A lysine in a helix, its long, positively charged side chain set beside a mostly greasy strip of isoleucine, leucine and alanine, was the most distinctive feature of the site considered here on UPF0251 protein C0604_06870 from Clostridia. No binding was measured for this account: the structures and the effects described are all computed.

The target, numbered along the chain as shown: MPRPVKWRRIAQMPDHRYFTPEGVEGKSLDENILKIEELESIRLKDLEGLDQESCATAMRVSRQTFQRIYNAAKIKVADSLINGKAIRIQGGNYTRNICLLVCENCGYEWENKVENLKEMESVRCPECGDERVDCDRRFEQDYRENPPERPGMGRGRGPGMGRGRNRRNR

The binder was a minibinder of 63 residues, and this starting sequence served as the first baseline: GPPAPTFKGPGAAALVAYLLSIDRDIENTPFDDLTDEDRAIKAKARRLIRQLADRYGLKVSLQ

This is the structural model for those sequences.
């Protein structure tokens, strides 16, 4: 039975986060808030052309969860286009990196986002408590073109995992 | 407020199709899996579809 995943994996952070209708300078605008994972759903489905199952896999969510994220994104974009609202991209529950963890003592497997792992003083198996825990590097290879924004010496291996993309690409 | 954006007829039809995919996704969700958020998004999608259809004289069939 698949475990629910609370955070969503994204491959790209946006370069621009605020969009307005033309010709509205000096006027108050209603806004739609597009979450980071909502923008990612549009990129994967509508720009990359992936099917829903592939999009869900890329974001590490269930197909049903992807559908809900994507539908929420679509309604916000449509509403802004139809009704002249700004779009502000912010917030969400996301990560650029997911590590698949395996306990070397008991073989238990679980997931965590790299950002959480970097903040922990130690990582222990949730089943047996053993400290011999490794990250399955297969998913880290998917990030080499989009490395973590904050490489860490004390987490997994190697600062600048892959290449030296800057924090915001700004 | 600023004037509402305008679309040419083919652009409005394309946006209606975009919104209809939301309605279809939720219609295809099993009843026991539907949430109140799903119902709200479906209702909003239908309001936007009707707004476009009325504005541009499009015929749209909704269940």
């Amino acid at each position: 039975m698949p475990r629910p995943v609370k955070w969503r994996r994204i491959a790209q952070m946006p370069d621009h986060r605020y969009f307005t209708p033309e010709g509205v300078e000096g006027k108050s605008l209603d806004e739609n808030i597009l979450k980071i994972e909502e923008l990612e759903s549009i990129r994967l489905k509508d720009l990359e052309g992936l099917d829903q199952e592939s999009c869900a896999t890329a974001m590490r969510v269930s197909r049903q969860t992807f559908q809900r994220i994507y539908n929420a994104a679509k309604i916000k974009v449509a509403d802004s286009l139809i009704n002249g609202k700004a779009i502000r991209i912010q917030g969400g529950n996301y990560t650029r990196n997911i590590c698949l963890l395996v306990c070397e003592n008991c073989g238990y497997e679980w997931e965590n986002k790299v950002e959480n792992l970097k903040e922990m003083e130690s990582v222990r198996c949730p089943e047996c408590g053993d400290e011999r825990v490794d990250c399955d590097r297969r998913f880290e290879q998917d990030y080499r073109e989009n490395p973590p924004e904050r490489p860490g010496m004390g987490r997994g291996r190697g600062p600048g995992m892959g290449r030296g993309r800057n924090r915001r690409n700004r | 407020g600023p004037p509402a954006p305008t679309f040419k007829g083919p652009g409005a039809a394309a946006l209606v199709a975009y919104l209809l995919s939301i309605d279809r996704d939720i219609e295809n969700t099993p009843f026991d899996d539907l949430t109140d958020e799903d119902r709200a998004i479906k209702a909003k999608a239908r309001r936007l579809i009707r707004q476009l259809a009325d504005r541009y004289g499009l015929k749209v069939s909704l269940q």

The lysine was Lys74 of the target. Around it lay the target's Asn71, Ile75, Ala78 and Ile82, with Arg68 and Asp79 adding charges of opposite sign. Two binder helices covered this surface. In helix 1, the binder's Tyr18 and Ile22 lay against Lys74, Ser21 hydrogen-bonded to it, and Leu15 and Leu19 rested on Ala78. In helix 2, the binder's Ile41, Leu48 and Leu52 covered the greasy strip, while Asp38 paired with the target's Arg68 and Lys44 with its Asp79. The loop before helix 1 added Pro5 and Phe7 near Ile82.

The first design carried two replacements in helix 1, leucine 19 to asparagine and isoleucine 22 to lysine, and was expected to be a far weaker binder than the baseline, which stayed in place. Leu19 had rested on the target's Ala78, and Ile22 on Asn71, Lys74 and Ile75. The modelled complex was too uncertain to show what the new side chains did. A likely reason is charge, since Lys22 would have faced the target's own Lys74.

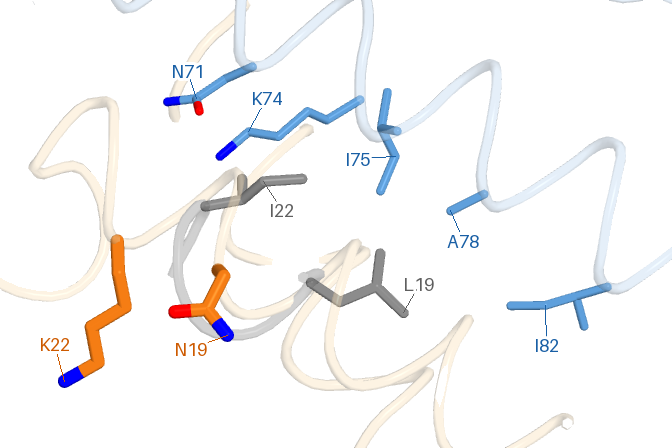
The replacements isoleucine 22 to lysine and leucine 19 to asparagine, with the old side chains in gray, the new ones in orange and the target's Asn71, Lys74, Ile75, Ala78 and Ile82 in blue, laid onto the earlier design's pose. Each close-up shows one of several predicted models, with close polar atoms joined by dashes; the text follows the consensus of the predictions, so the two can differ.

In the next design, phenylalanine 7 to leucine was the only replacement, in the loop before helix 1. It was predicted to be tolerated, with affinity about the same, and was not carried forward. Phe7 had touched the target's Leu81 and Ile82; Leu7 kept no lasting contact with either. Pro5 also lost its contacts with Asn83 and Gly84, and the backbone of Asp25 its hydrogen bond to Gln67. The aromatic ring probably contributed little here.

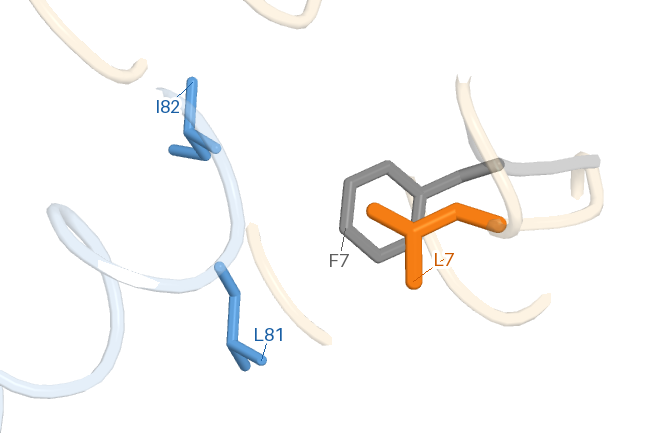
The replacement phenylalanine 7 to leucine beside the target's Leu81 and Ile82.

Isoleucine 22 to asparagine was then combined with glutamine 51 to histidine in helix 2. Together they were predicted to be severely damaging, and the baseline was kept. Ile22 had covered the target's Asn71, Lys74 and Ile75, while Gln51 had hydrogen-bonded to Asn83. No trustworthy arrangement emerged for the altered pair. The polar Asn22 was probably a poor partner for Ile75, though the share due to His51 cannot be separated.

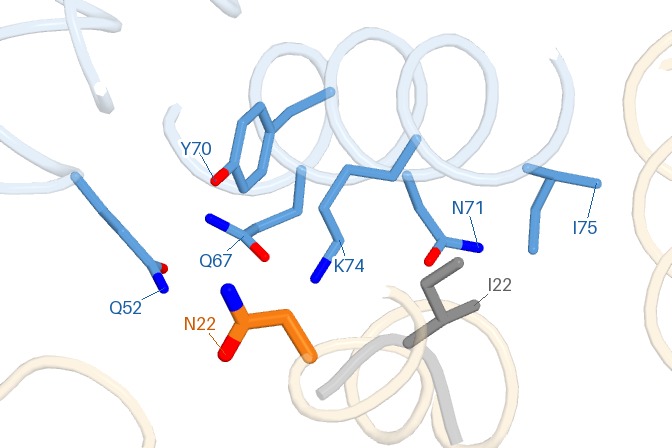
The replacement isoleucine 22 to asparagine near the target's Gln52, Gln67, Tyr70, Asn71, Lys74 and Ile75.

Four replacements made up the following design: aspartate 25 to threonine in helix 1, threonine 35 to alanine in the loop, and isoleucine 41 to leucine and lysine 44 to proline in helix 2. The set was expected to reduce affinity greatly, so it was set aside. Asp25 had lain against the target's Gln67 and bonded to it through its backbone; Thr35 had only grazed Arg68; Ile41 had covered Ala72; and Lys44 had packed on Ile75 and paired with Asp79. The model could not place the new versions reliably. Proline is poorly suited to the middle of a helix, which may have been the main fault.

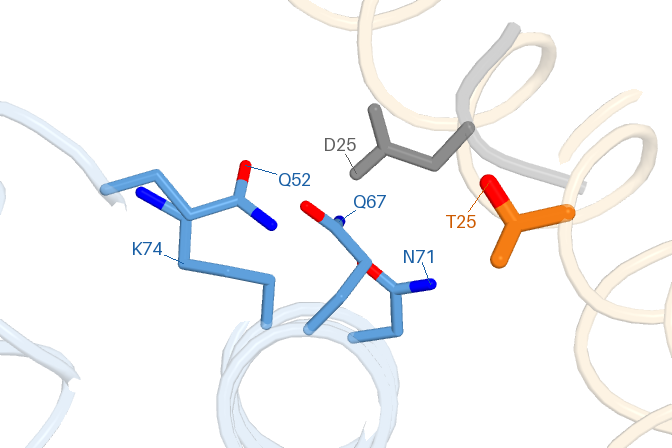
The replacement aspartate 25 to threonine near the target's Gln52, Gln67, Asn71 and Lys74.

Serine 21 to aspartate, tested alone in helix 1, was predicted to be neutral, and the baseline did not change. The hydrogen bond from Ser21 to the target's Lys74 gave way to a salt bridge from Asp21 to the same lysine. The opposite charges suit each other, but the gain was perhaps offset by the cost of stripping water from both.

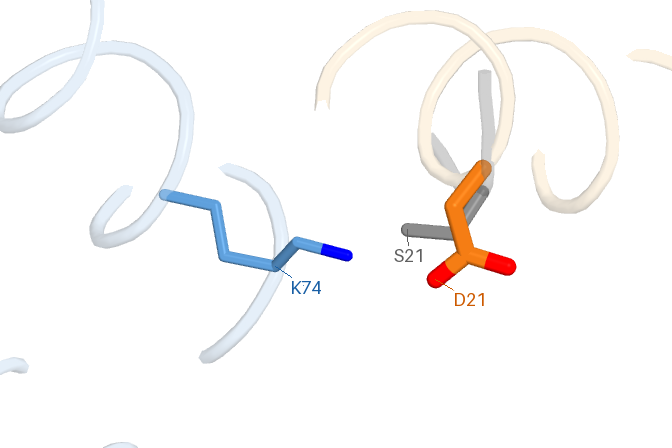
The replacement serine 21 to aspartate beside the target's Lys74.

Position 22 was altered again in a design that joined isoleucine 22 to tryptophan with glutamine 51 to isoleucine. This pair was expected to hurt binding badly and was not retained. The baseline contacts at stake were those of Ile22 with the target's Asn71, Lys74 and Ile75, and the hydrogen bond of Gln51 to Asn83. What replaced them could not be read from so uncertain a model. Tryptophan may simply have been too large for the space Ile22 had filled.

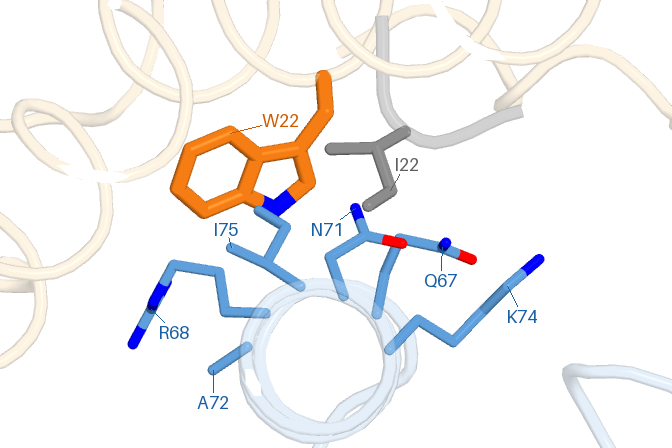
The replacement isoleucine 22 to tryptophan near the target's Gln67, Arg68, Asn71, Ala72, Lys74 and Ile75.

Another design brought together alanine 4 to valine in the first loop and, in helix 1, tyrosine 18 to isoleucine, serine 21 to alanine and aspartate 25 to leucine. It was predicted to be a much weaker binder, leaving the baseline as it was. Ala4 had made only slight contact with the target's Ile82. Tyr18 had packed on Lys74, Ser21 had hydrogen-bonded to that lysine, and Asp25 had met Gln67. No dependable contacts could be assigned afterwards. Three of the four replacements removed polar groups from a partly polar surface, a plausible cause of the loss.

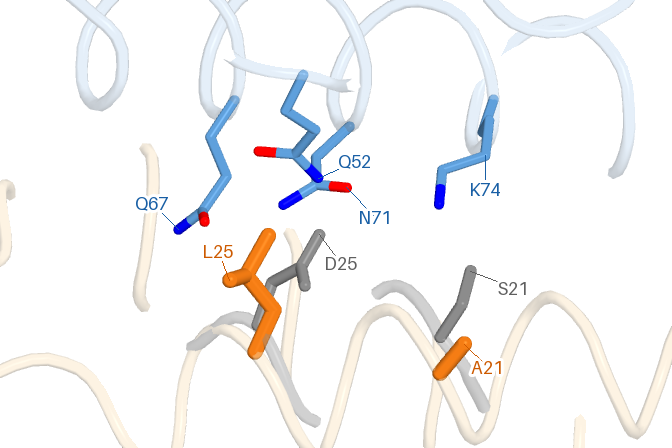
The replacements aspartate 25 to leucine and serine 21 to alanine near the target's Gln52, Gln67, Asn71 and Lys74, laid onto the earlier design's pose.

Serine 21 to aspartate returned alongside isoleucine 22 to valine, aspartate 33 to glutamate in the loop between the helices, and aspartate 54 to glutamate in helix 2. The combination was predicted to be advantageous and became the new baseline. Asp21 formed its salt bridge with the target's Lys74, and Val22 kept all three contacts of Ile22. Glu33 held the backbone hydrogen bond to Arg68 and added one from its side chain to Gln64, perhaps thanks to its greater length. Residue 54 had no lasting contact before or after. Tyr18 gained a backbone hydrogen bond to Lys74, while Asp25 lost its own to Gln67. Asp21 alone had been neutral, but which of its companions mattered remains open.

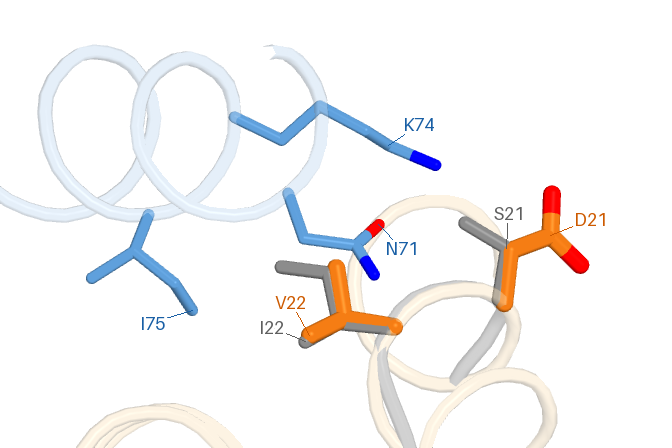
The replacements isoleucine 22 to valine and serine 21 to aspartate near the target's Asn71, Lys74 and Ile75.

Against this baseline came leucine 15 to asparagine, valine 22 to leucine, isoleucine 41 to aspartate and lysine 44 to arginine. Affinity was expected to fall steeply, and none of the four was kept. Leu15 had packed on the target's Ile82, Val22 on Asn71, Lys74 and Ile75, Ile41 on Ala72, and Lys44 on Ile75. Their successors had no reliable position. Asn15 and Asp41 put polar groups where greasy ones had been, which probably weighed more than the milder changes.

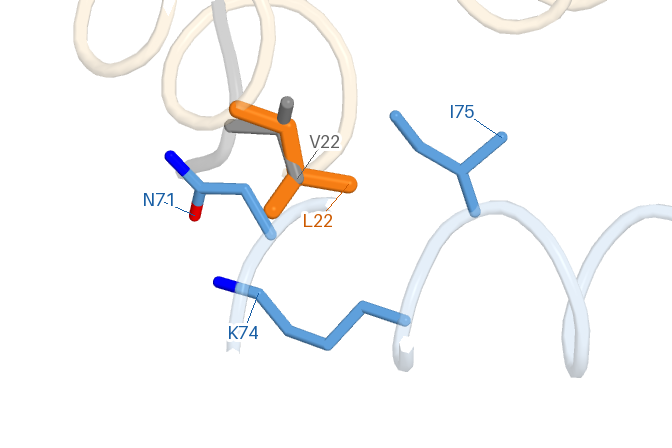
The replacement valine 22 to leucine near the target's Asn71, Lys74 and Ile75.

Two loop replacements followed, phenylalanine 7 to leucine and phenylalanine 31 to proline. As a pair they were expected to enhance affinity, and both entered the baseline. Phe7 had touched the target's Leu81, whereas Leu7 held no steady contact; residue 31 had none in either form. The contacts therefore do not explain the gain. Leucine 7 had been neutral alone in the starting sequence, so the benefit may have come from Pro31 or from the pairing.

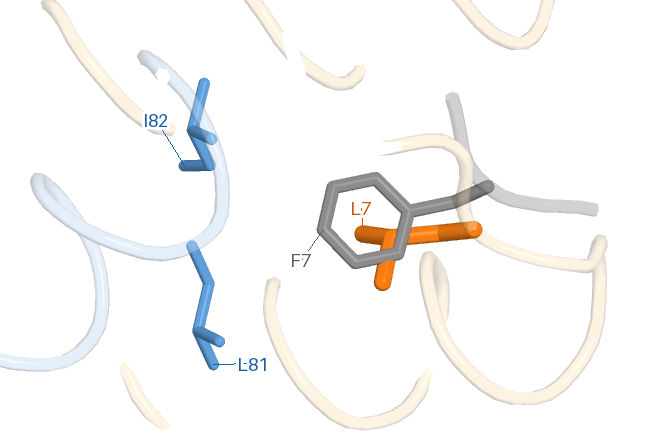
The replacement phenylalanine 7 to leucine beside the target's Leu81 and Ile82.

Threonine 29 to aspartate, in the loop, was joined with isoleucine 41 to valine in helix 2. This design was predicted to be a far weaker binder, and the baseline stood. Thr29 had only skimmed the target's Gln64 and Gln67, and Asp29 held neither. Ile41 had covered Ala72 and Ile75; Val41 kept only a faint touch on Ile75, probably because it is smaller. Gln51 also lost its hydrogen bond to Asn83. Asp21 regained its salt bridge with Lys74, evidently not enough to compensate.

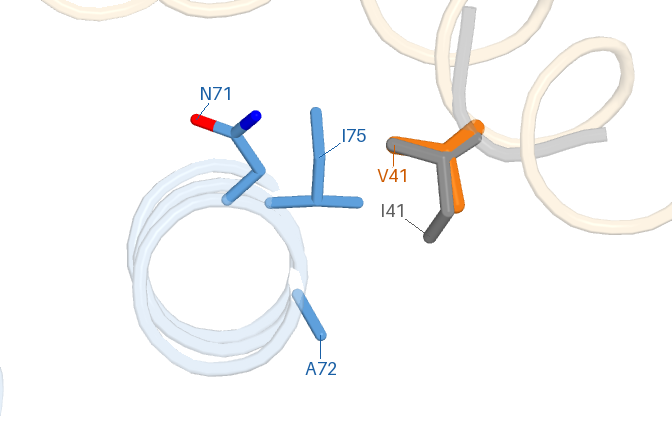
The replacement isoleucine 41 to valine near the target's Asn71, Ala72 and Ile75.

The next four replacements were proline 3 to phenylalanine, aspartate 21 to serine, aspartate 25 to glycine and glutamate 33 to proline. Their combined effect was predicted to be strongly damaging, so they were dropped. Pro3 had no steady contact, and Asp21 by then only skirted the target's Lys74. Asp25, however, had packed on Gln67 and Asn71 and hydrogen-bonded to Asn71, and Glu33 had bonded to Gln64 and, through its backbone, to Arg68. The new complex was not modelled with any certainty. Neither glycine nor proline has a polar side chain to restore those bonds, a probable part of the loss.

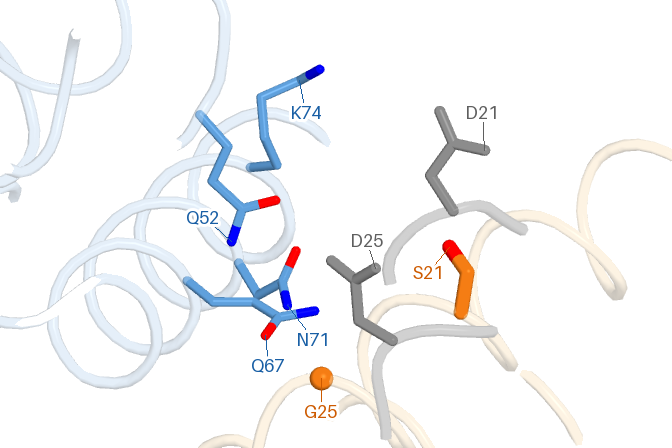
The replacements aspartate 25 to glycine and aspartate 21 to serine near the target's Gln52, Gln67, Asn71 and Lys74.

Glycine 11 to glutamate, at the start of helix 1, was tested by itself. It was predicted to be advantageous and was carried forward. Neither the glycine nor the glutamate had a lasting contact with the target, so the interface offers no explanation. An effect on the binder's own helix is possible, since glycine is the more flexible residue.

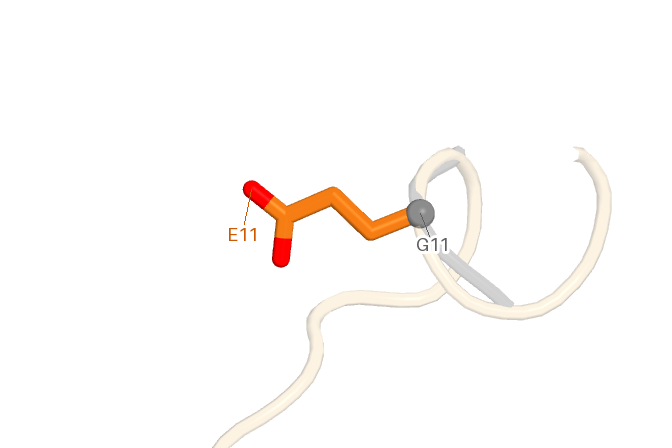
The replacement glycine 11 to glutamate, with no target residue close enough to be drawn.

A further design combined leucine 19 to asparagine, valine 22 to tryptophan, glutamate 33 to aspartate and leucine 48 to glutamate. It was expected to bind far more weakly than the baseline, which was retained. Leu19 had rested on the target's Ala78, Val22 on Asn71, Lys74 and Ile75, and Leu48 on Ile75, Asp79 and Ile82, while Glu33 had bonded to Gln64 and Arg68. None of the replacements could be placed with confidence. Glu48 would have brought a negative charge to a greasy patch beside Asp79, itself negative, which probably hurt.

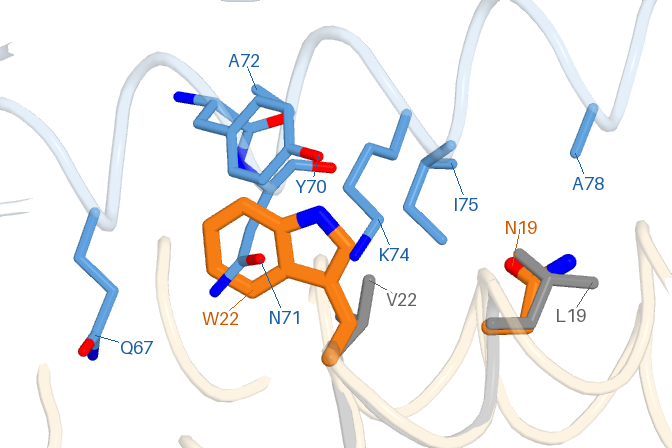
The replacements valine 22 to tryptophan and leucine 19 to asparagine near the target's Gln67, Tyr70, Asn71, Ala72, Lys74, Ile75 and Ala78, laid onto the earlier design's pose.

Leucine 15 to isoleucine and aspartate 21 to glutamate in helix 1 were then combined with alanine 45 to valine and leucine 52 to tyrosine in helix 2. The set was predicted to hurt affinity severely and was rejected. Leu15 had covered the target's Ala78, Leu81 and Ile82, and Leu52 had packed on Ile82; Asp21 and Ala45 had only brushed Lys74 and Ile75. The resulting model was too unsure to interpret. Added bulk at positions 45 and 52 may have crowded the helices.

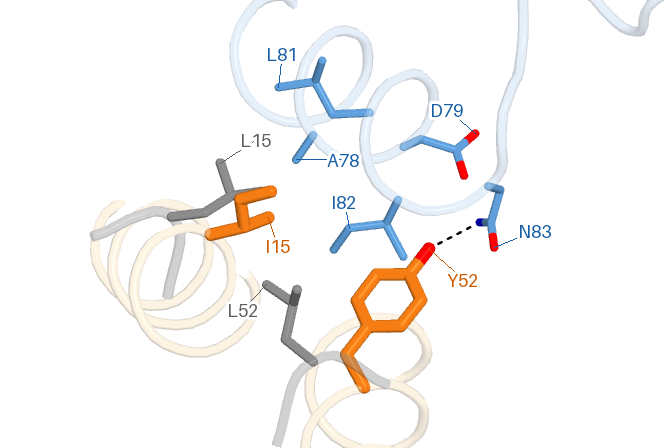
The replacements leucine 15 to isoleucine and leucine 52 to tyrosine near the target's Ala78, Asp79, Leu81, Ile82 and Asn83.

Leucine 15 to isoleucine was also combined with aspartate 25 to glycine, glutamate 33 to valine and lysine 44 to arginine. This design was expected to be a much weaker binder, and the baseline was left unchanged. Ile15 kept the target's Leu81 and Ile82 but lost Ala78. Gly25 lost the contacts with Gln67 and Asn71, and Val33 kept only the backbone bond to Arg68. Arg44 preserved both the packing on Ile75 and the salt bridge to Asp79, and Asp21 regained its bond to Lys74. Elsewhere, Tyr18 lost Asp46, and Ile41 and Leu48 both lost Ile75. The missing polar side chains at 25 and 33 probably contributed.

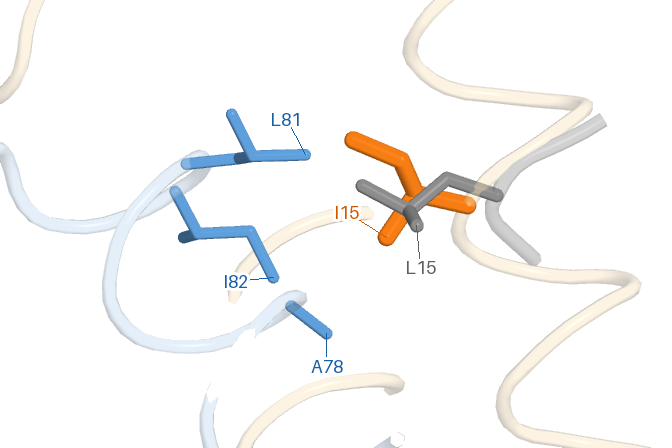
The replacement leucine 15 to isoleucine near the target's Ala78, Leu81 and Ile82.

No further designs were made. The best was therefore the baseline that had gained glutamate 11, expected to be a far stronger binder than the starting design: GPPAPTLKGPEAAALVAYLLDVDRDIENTPPDELTDEDRAIKAKARRLIRQLAERYGLKVSLQ

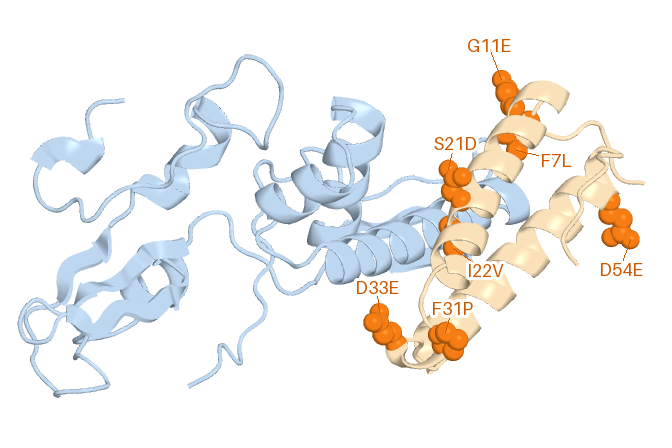
The whole final complex, with the target in pale blue, the binder in pale orange and the side chains that differ from the start as orange spheres.

Taken together, the predictions favor a binder that keeps a greasy core over the target's Ala72, Ile75, Ala78, Leu81 and Ile82. Leu15, Leu19, Ile41, Leu48 and Leu52 supplied it, and every design that altered one of them was predicted to be much weaker, though always in company with other replacements. Position 22 appears to want a medium-sized aliphatic residue. Valine served within an improved set, whereas lysine, asparagine, tryptophan and leucine appeared only in failing ones, leucine among harsher changes.

Around that core, the predictions favor polar side chains matched to their partners: Asp25 for the target's Asn71, Glu33 for Gln64, Asp38 for Arg68, Lys44 for Asp79 and Gln51 for Asn83. Asp38 was never varied, and the other four changed only in combinations. Tyr18, which met both Asp46 and Lys74, also seems worth keeping. An acidic residue at 21 is compatible with Lys74, but its salt bridge was neutral alone and did not rescue weaker designs. Contact is not everything, either: Glu11 was expected to help without touching the target, and Leu7 with Pro31 did so as a pair. What the predictions advise against is polar or charged residues within the greasy strip, proline within helix 2, and loss of the polar side chains at 25 and 33.